Biochemist: The target is a DUF3253 domain-containing protein from Bacteroidota, and the binder is an antibody Fv, numbered here sequentially along each chain.
Target sequence: MPQHTDISASILLTATQRGPEKSTCPSEIARKLFPGDWRGHMTEVVDAAIDLHHQGKVMITQKGAAVDVNHIKGPIRIKII
Starting Fv, VH then VL: VH: QVQLQQPGAEVVKPGASVRLSCKASGYDFTDHYLNWVKQRPGQGLEWIGNIYAKEDEVNHNEKFKSKATLTADTSSSTAYMQLSSLTSDDSAVYYCARLAINRYQKDYWGQGTTLTVSS VL: DVQMTQSPASLSVSVGETVTITCRASENINRYLAWYQQKQGKSPQLLVYAASNLEAGVPSRFSGSGSGTQYSLKINSLQSEDFGSYYCQHFLGLPLTFGSGTKLEIK

Modelled complex:
Amino acid sequence: MPQHTDISASILLTATQRGPEKSTCPSEIARKLFPGDWRGHMTEVVDAAIDLHHQGKVMITQKGAAVDVNHIKGPIRIKII
Amino acid sequence: QVQLQQPGAEVVKPGASVRLSCKASGYDFTDHYLNWVKQRPGQGLEWIGNIYAKEDEVNHNEKFKSKATLTADTSSSTAYMQLSSLTSDDSAVYYCARLAINRYQKDYWGQGTTLTVSS
Amino acid sequence: DVQMTQSPASLSVSVGETVTITCRASENINRYLAWYQQKQGKSPQLLVYAASNLEAGVPSRFSGSGSGTQYSLKINSLQSEDFGSYYCQHFLGLPLTFGSGTKLEIK
Repeated sequence: MPQHTDISASILLTATQRGPEKSTCPSEIARKLFPGDWRGHMTEVVDAAIDLHHQGKVMITQKGAAVDVNHIKGPIRIKII
Repeated sequence: QVQLQQPGAEVVKPGASVRLSCKASGYDFTDHYLNWVKQRPGQGLEWIGNIYAKEDEVNHNEKFKSKATLTADTSSSTAYMQLSSLTSDDSAVYYCARLAINRYQKDYWGQGTTLTVSS
Repeated sequence: DVQMTQSPASLSVSVGETVTITCRASENINRYLAWYQQKQGKSPQLLVYAASNLEAGVPSRFSGSGSGTQYSLKINSLQSEDFGSYYCQHFLGLPLTFGSGTKLEIK
């Protein structure tokens, strides 16, 4: 079972492969790590993305703008920084 | 090389509609937000909205939600903005832009379309 | 919606002078702020992103600073090519909003 650190590593790898001008999303990560039950792991992926944001490693966006990570509502995208 | 091409000018009558185009090249058109920005003569900039064609996502500034309809044709990499019920207040330069939101992105702007609403 | 209050509206200054343009956001925007230069008849060009990072190719006489609700663009040793309009723009959430602009005229 992928752990929080495995999720964080997958986010970083995928966001890096997309490059700084593109983005990934939690569903892309969840489908990669939890192919049989990706919807059930979306919260864990979002939590890992927020941790990476606090570490200064990714930027979380919504609808083409930055987002306040304390007030996320709806789908996000994740960009390498 | 990223380019956003817009026609230079459009002249239309009050009450009509117009569809402004923005043809993108040099990047994956569907996987970036494309923004529309209005600038009235001698005035500042207003964000109208954006489109993300990969997800069929459109977001509007509430001020423009009933005025502007944003669409895209992925086969031609062209974004469109239709402006309806035109008045003299709609006379402006309209830009399409791919806006940077982090320190590694670059901004790309079209050259703008000057729309004149004239009787 | 976040409102951006930009000042001054215009300045008339000489080459070699130093200028500061300010923007105040109606709420904390966490340094998600850009500065644009617009020459007459041209599209806006990005100068500074994320409050303080110069875009590639922008002269080092430009600098951005600020945090929270207060932000500034400083132009040291003004050159004749610096005239035009300057706008701040926030990008924390939608709608994106611009400051009202500062028209910089060279004497």
Nothing here was measured at the bench: the structures are computed, and each effect is called from how a structure prediction model rates the interface. The first round changes CDR-H1 with VH p.Tyr33Met. Tyr33 packs on Lys63 and Gly64 of the target. What does methionine do there?

Structural biologist: Predicted affinity falls, so the starting Fv remains the incumbent. Met33 still packs on Lys63 and Gly64, but two salt bridges disappear nearby: VH Asp28 with target Lys22, and VH Asp31 with target Arg18. VH Ile101 also trades target Lys79 for Met59. A flexible, non-aromatic side chain is probably a poorer fit than the tyrosine ring, even though it touches the same residues.

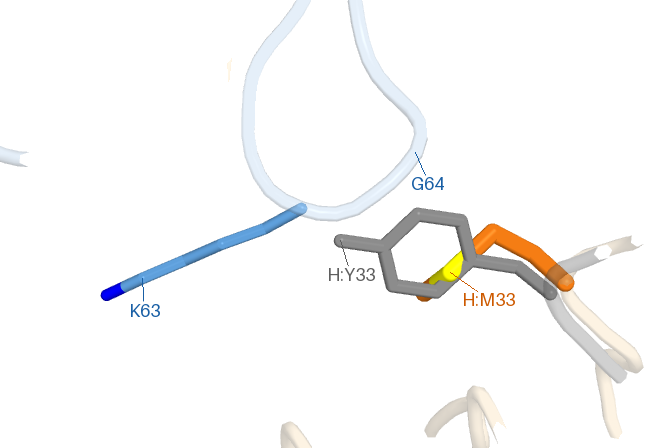
Close-up of VH p.Tyr33Met with target Lys63 and Gly64; the old side chain is gray, the new one orange and the target's residues blue. Dashes in these pictures mark polar contacts in a single prediction; some don't hold up in repeat predictions, and the text doesn't count them.

Biochemist: The next round moves to CDR-L3, with VL p.Phe91Leu. Phe91 packs on target Met59, and its backbone hydrogen-bonds with the backbone of Ala66. How does leucine compare?

Structural biologist: The mutation is predicted to be neutral, and the incumbent is kept. Leu91 keeps the backbone pairing with Ala66 but loses the packing on Met59. Contacts shift in CDR-H3: Ile101 now reaches target Ala65 and Ala66 instead of Lys79, Asn102 moves from Ile81 to Met59, and Gln105 no longer packs on Glu21. The likely reading is that these gains and losses offset each other, with leucine still supplying a greasy side chain.

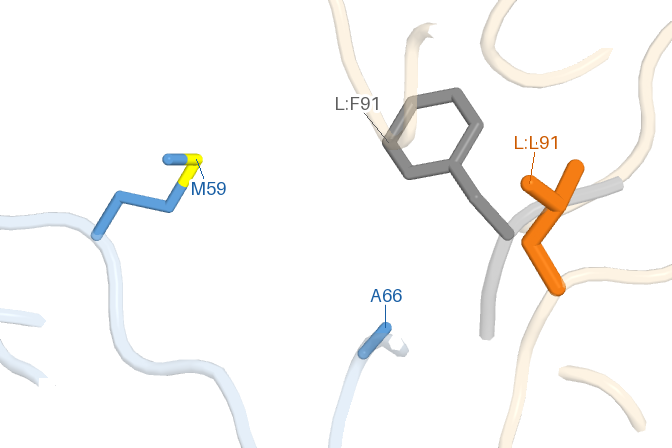
Close-up of VL p.Phe91Leu with target Met59 and Ala66.

Biochemist: Staying in CDR-L3, this round makes two mutations together, VL p.Leu92Ile and VL p.Gly93Leu. Leu92 packs on target Ala66 and Val67, while Gly93 forms a backbone-to-backbone hydrogen bond with Ala66. What happens to the pair?

Structural biologist: The pair ranks much lower, and the incumbent stands. The model doesn't settle on a reliable placement for this variant, so no new contacts can be read. One possibility is that a bulky side chain in place of glycine crowds a loop that lies against the target's backbone. Since the mutations came together, the blame can't be divided between them.

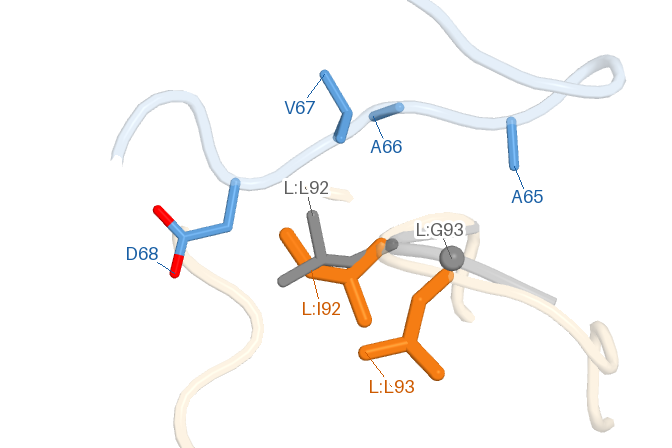
Close-up of VL p.Leu92Ile and p.Gly93Leu, laid onto the earlier design's pose, with target Ala65, Ala66, Val67 and Asp68.

Biochemist: Now CDR-L2, with VL p.Glu55Ala. Glu55 has no steady contact with the target. Does removing its charge matter?

Structural biologist: It is computed to be favorable, and the Fv carrying VL Ala55 becomes the incumbent. Ala55 doesn't touch the target either. The recorded changes are in CDR-H3, where Ile101 gains packing on target Met59 and Asn102 loses its packing on Ile81. Those contacts don't explain the gain. Any effect of the lost negative charge would have to be indirect.

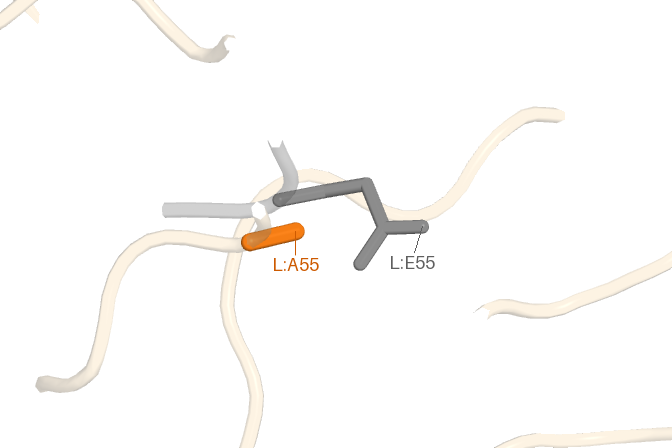
Close-up of VL p.Glu55Ala, where no target residue is close enough to be drawn.

Biochemist: In CDR-L1, the next mutation is VL p.Tyr32Phe, which removes only a hydroxyl. Tyr32 packs on target Met59 and Ala66. Is the ring enough?

Structural biologist: Apparently not: the predicted effect is strongly negative, and the incumbent holds its place. Phe32 still packs on both Met59 and Ala66. Elsewhere, VH Glu57 gains packing on target Lys63, and VH Asp31 loses its packing on Lys22. The hydroxyl's polarity may matter, but no hydrogen bond to the target was seen for it, so the contacts leave the size of the drop unexplained.

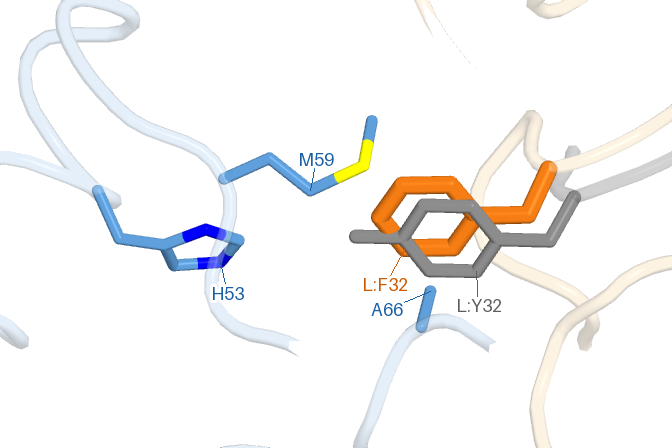
Close-up of VL p.Tyr32Phe with target His53, Met59 and Ala66.

Biochemist: Back to the heavy chain and CDR-H2, with VH p.Asn59His. Asn59 packs on target Lys63. Can histidine take over?

Structural biologist: It does keep the contact, yet the variant ranks lower and the incumbent is unchanged. His59 packs on Lys63 as asparagine did, while the salt bridge between VH Asp31 and target Lys22 is lost. Histidine is bulkier and can carry a positive charge, which is perhaps unwelcome beside a lysine.

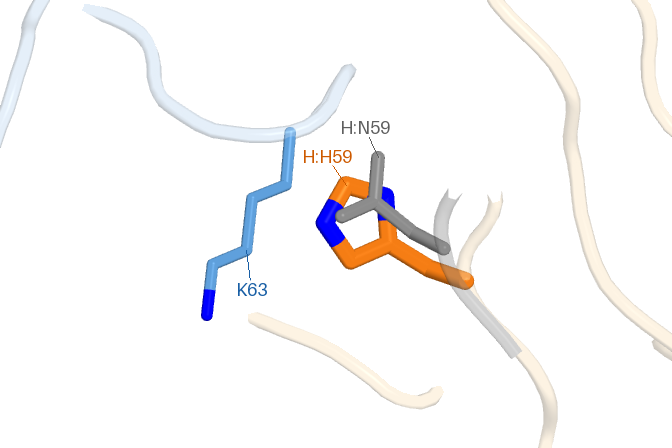
Close-up of VH p.Asn59His with target Lys63.

Biochemist: This round takes the end of CDR-H3, with VH p.Lys106Tyr. Lys106 only grazes target Glu21. What does an aromatic residue do at that edge?

Structural biologist: The mutation is predicted to be highly deleterious, so the incumbent carries on. Tyr106 makes no steady contact with the target. The salt bridges from VH Asp28 to Lys22 and from VH Asp31 to Arg18 go, as does the hydrogen bond from the VH His32 side chain to the backbone of Glu21. New packing by VH Leu99 and Ile101 on Gly64, and by VH Tyr104 on Met59, evidently doesn't compensate. Replacing a positive residue near an acidic one with a bulky neutral ring is a plausible cause.

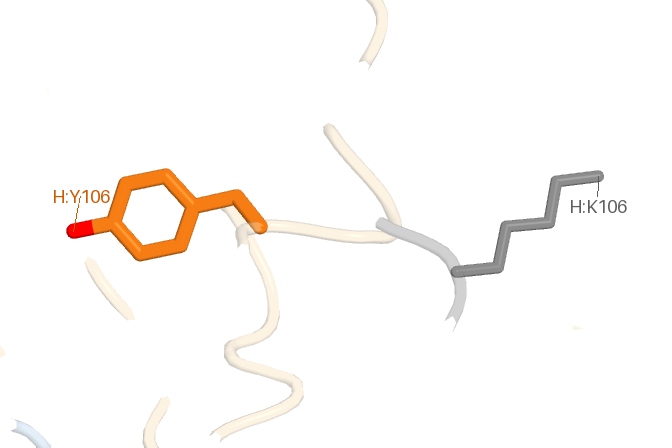
Close-up of VH p.Lys106Tyr, with the old binder laid onto the new pose and no target residue close enough to be drawn.

Biochemist: CDR-L3 again, this time VL p.Leu92Phe alone. Leu92 packs on target Ala66 and Val67. Does a larger hydrophobic side chain change anything?

Structural biologist: Hardly: its predicted effect is neutral, and the incumbent stays. Phe92 packs on Ala66 and Val67 as before and adds contact with Asp68. The extra reach is toward a charged residue, from which a greasy ring probably gains little.

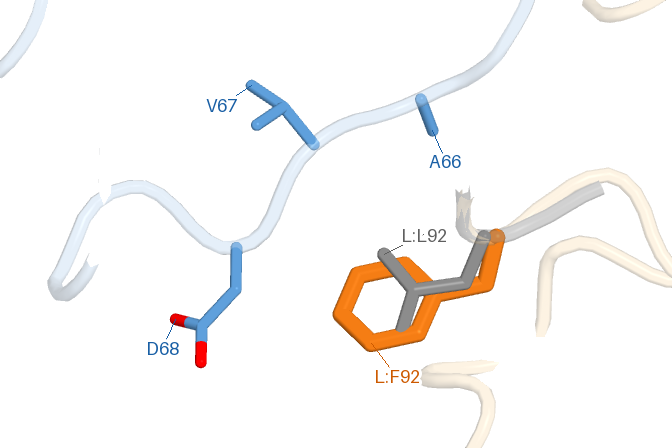
Close-up of VL p.Leu92Phe with target Ala66, Val67 and Asp68.

Biochemist: In CDR-H1, the mutation is VH p.His32Phe. His32 packs on target Glu21 and Lys22, and its side chain hydrogen-bonds to the backbone of Glu21. What if the ring stays but its polarity goes?

Structural biologist: Predicted affinity drops, and the incumbent is retained. Phe32 still packs on Glu21, but the hydrogen bond and the contact with Lys22 are gone. So are the salt bridges from VH Asp28 to Lys22 and from VH Asp31 to Arg18. The simplest inference is that phenylalanine's side chain can't replace histidine's hydrogen bond in this charged patch.

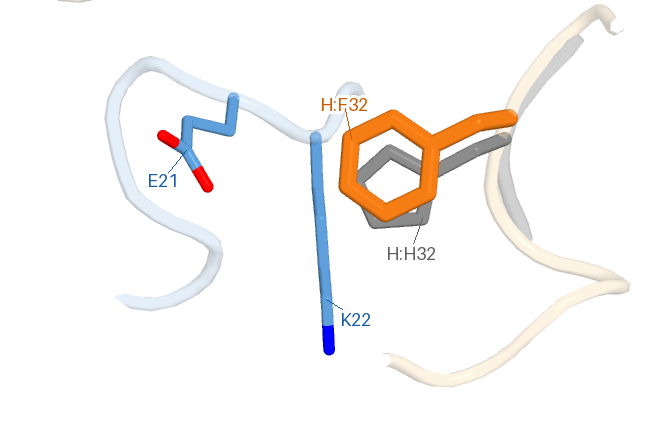
Close-up of VH p.His32Phe with target Glu21 and Lys22.

Biochemist: Position 91 of the light chain returns, now as VL p.Phe91Ser. In the incumbent, Phe91 packs on target Ala66 and shares a backbone-to-backbone hydrogen bond with it. Is the backbone bond sufficient?

Structural biologist: The mutation is computed to be unfavorable, leaving the incumbent as it was. Ser91 preserves the backbone bond, but the side chain's packing on Ala66 is lost. Serine is small and polar, so it likely gives up hydrophobic contact that this spot rewards.

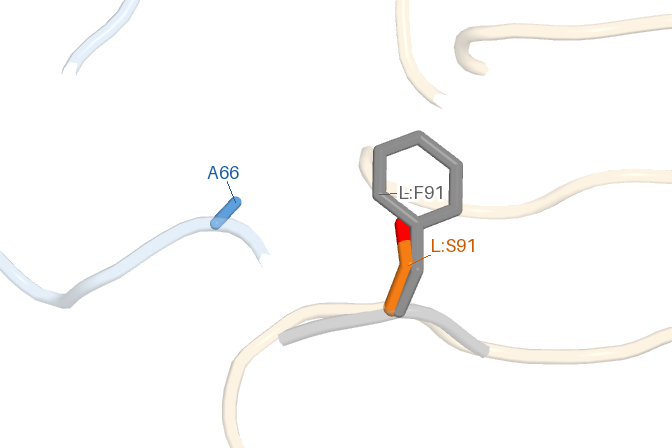
Close-up of VL p.Phe91Ser with target Ala66.

Biochemist: Two mutations on different chains come next: VH p.Tyr104Asn in CDR-H3 and VL p.Asn30Gln in CDR-L1. Tyr104 packs on target Pro20, and Asn30 has no steady contact. How does the combination fare?

Structural biologist: It ranks higher than the incumbent and replaces it, so both mutations are carried forward alongside VL Ala55. Asn104 still packs on Pro20, and Gln30 now hydrogen-bonds to target Asp68. Glutamine's longer polar side chain may help by reaching that acidic residue, but neither mutation was tried alone, so the credit stays shared.

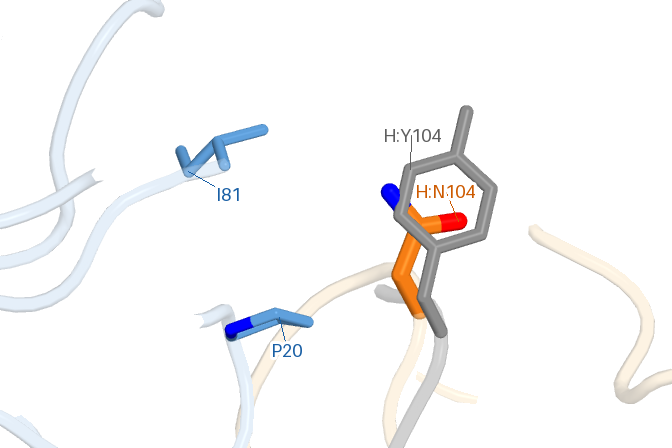
Close-up of VH p.Tyr104Asn with target Pro20 and Ile81.

Biochemist: VL position 32 is up again, with p.Tyr32Gly. Tyr32 packs on target Met59 and Ala66. What is left when the side chain is removed?

Structural biologist: Very little, and predicted affinity falls sharply; the incumbent remains in place. Gly32 has no steady contact with the target. VH Gln105 gains a side-chain hydrogen bond to the backbone of Pro20, which doesn't rescue the variant. Losing the whole aromatic side chain, and its packing on Met59 and Ala66, is the probable cause.

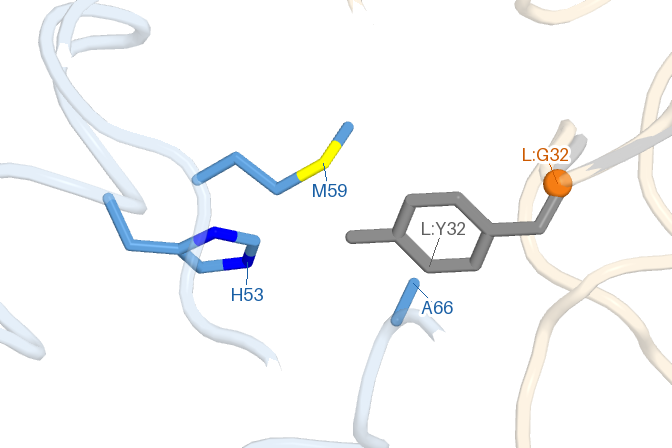
Close-up of VL p.Tyr32Gly with target His53, Met59 and Ala66.

Biochemist: VL p.Phe91Leu was neutral in the starting Fv. This round repeats it in the present incumbent, which has VL Ala55, VL Gln30 and VH Asn104. Phe91 again packs on target Met59 and pairs through its backbone with Ala66. Does the background change the answer?

Structural biologist: It does: here the mutation is predicted to be beneficial, and Leu91 joins the incumbent. The backbone pairing with Ala66 persists, and the VH Gln105 side chain gains a hydrogen bond to the backbone of Pro20. On the other side of the ledger, Leu91 gives up the packing on Met59, VH Asn102 loses a hydrogen bond to the backbone of Ile80, VL Tyr32 loses Met59, and VL Leu94 loses Ala65. The contacts alone don't account for the improvement; leucine's smaller size may simply suit the altered surroundings better.

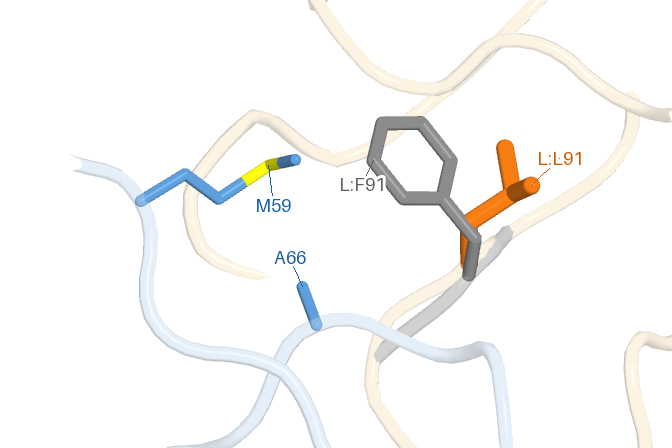
Close-up of VL p.Phe91Leu in the updated incumbent, with target Met59 and Ala66.

Biochemist: Another pair across the two chains: VH p.Tyr52Leu in CDR-H2 and VL p.Leu94Tyr in CDR-L3. Tyr52 packs on target Arg77, and Leu94 packs on target Lys63. What does this swap of side-chain types do?

Structural biologist: Together they are computed to be very unfavorable, and the incumbent is kept. The model gives no trustworthy placement for either new side chain, so the new contacts are unknown. Losing an aromatic ring beside an arginine could hurt, as could fitting a larger ring at position 94, but this round can't separate the two.

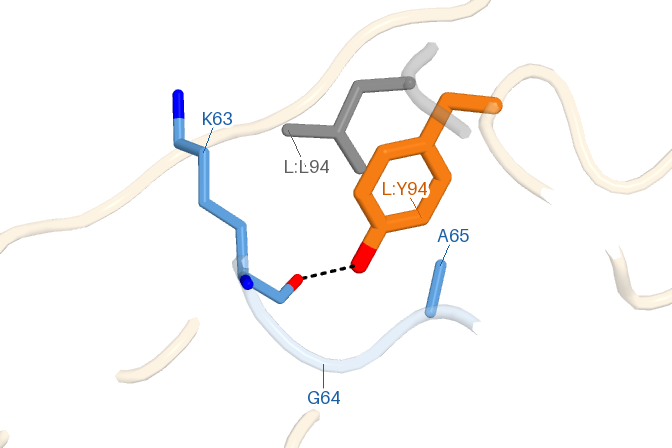
Close-up of VL p.Leu94Tyr with target Lys63, Gly64 and Ala65.

Biochemist: In CDR-H3, consider VH p.Arg103Ile. Arg103 packs on target Ile81. Would a hydrophobic residue be a better partner for an isoleucine?

Structural biologist: Not by this prediction: the variant ranks lower, and the incumbent is unchanged. Ile103 only just touches Ile81, and VH Asp31 loses its salt bridge with target Lys22. Isoleucine is shorter than arginine, so it likely can't cover the same surface, despite matching its partner in character.

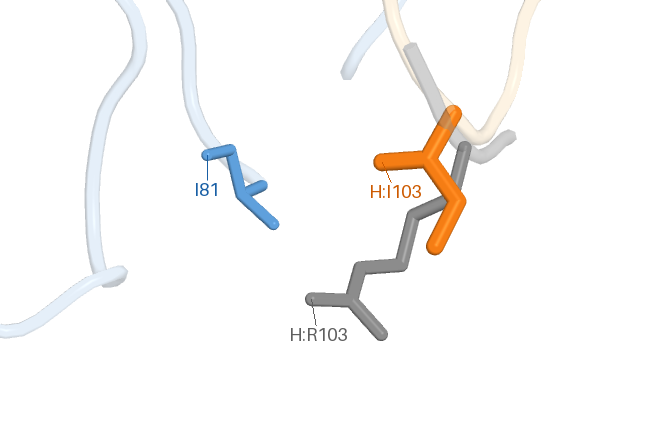
Close-up of VH p.Arg103Ile with target Ile81.

Biochemist: Which Fv is best overall, then?

Structural biologist: The one holding VL Ala55, VH Asn104, VL Gln30 and VL Leu91. Its predicted affinity is far above that of the starting Fv, though whether it binds in reality is unknown.
Final Fv, VH then VL: VH: QVQLQQPGAEVVKPGASVRLSCKASGYDFTDHYLNWVKQRPGQGLEWIGNIYAKEDEVNHNEKFKSKATLTADTSSSTAYMQLSSLTSDDSAVYYCARLAINRNQKDYWGQGTTLTVSS VL: DVQMTQSPASLSVSVGETVTITCRASENIQRYLAWYQQKQGKSPQLLVYAASNLAAGVPSRFSGSGSGTQYSLKINSLQSEDFGSYYCQHLLGLPLTFGSGTKLEIK

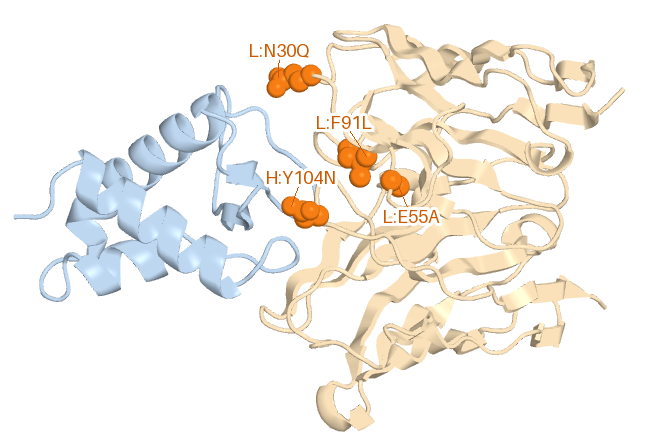
The whole final complex, with the target pale blue, the binder pale orange and the side chains that differ from the start shown as orange spheres.

Biochemist: What does this target seem to want from a binder?

Structural biologist: On the heavy chain, the predictions favor matching its charges. In the final model, VH Asp28 and Asp31 face target Lys22, and VH Arg98 pairs with Glu21. None of those three was mutated, so their importance is inferred from the contacts. At position 32 histidine is favored over phenylalanine, consistent with a need for a hydrogen bond to Glu21's backbone. Position 33 favors tyrosine over methionine, and position 59 favors asparagine over histidine, both against Lys63. Lys106 near Glu21 and the long Arg103 over Ile81 are also best left alone.

Biochemist: And the light chain?

Structural biologist: It covers a more hydrophobic strip around Met59, Ala66 and Val67. Tyr32 looks the least replaceable, since both phenylalanine and glycine cost a great deal. Position 91 wants a hydrophobic side chain: serine is worse, while leucine equals or beats phenylalanine depending on the background. Position 92 accepts leucine or phenylalanine.

Biochemist: What should a designer avoid?

Structural biologist: The predictions warn against trimming or greasing the polar contacts around Glu21, and against trading Tyr32 for anything tried so far. Two cautions are weaker because mutations were combined: adding bulk at VL Gly93, and changing VH Tyr52 or VL Leu94. Likewise, VL Gln30 and VH Asn104 are favored only as a pair. VL Ala55 is a reminder that a residue without target contact can still shift the prediction, for reasons the contacts don't reveal.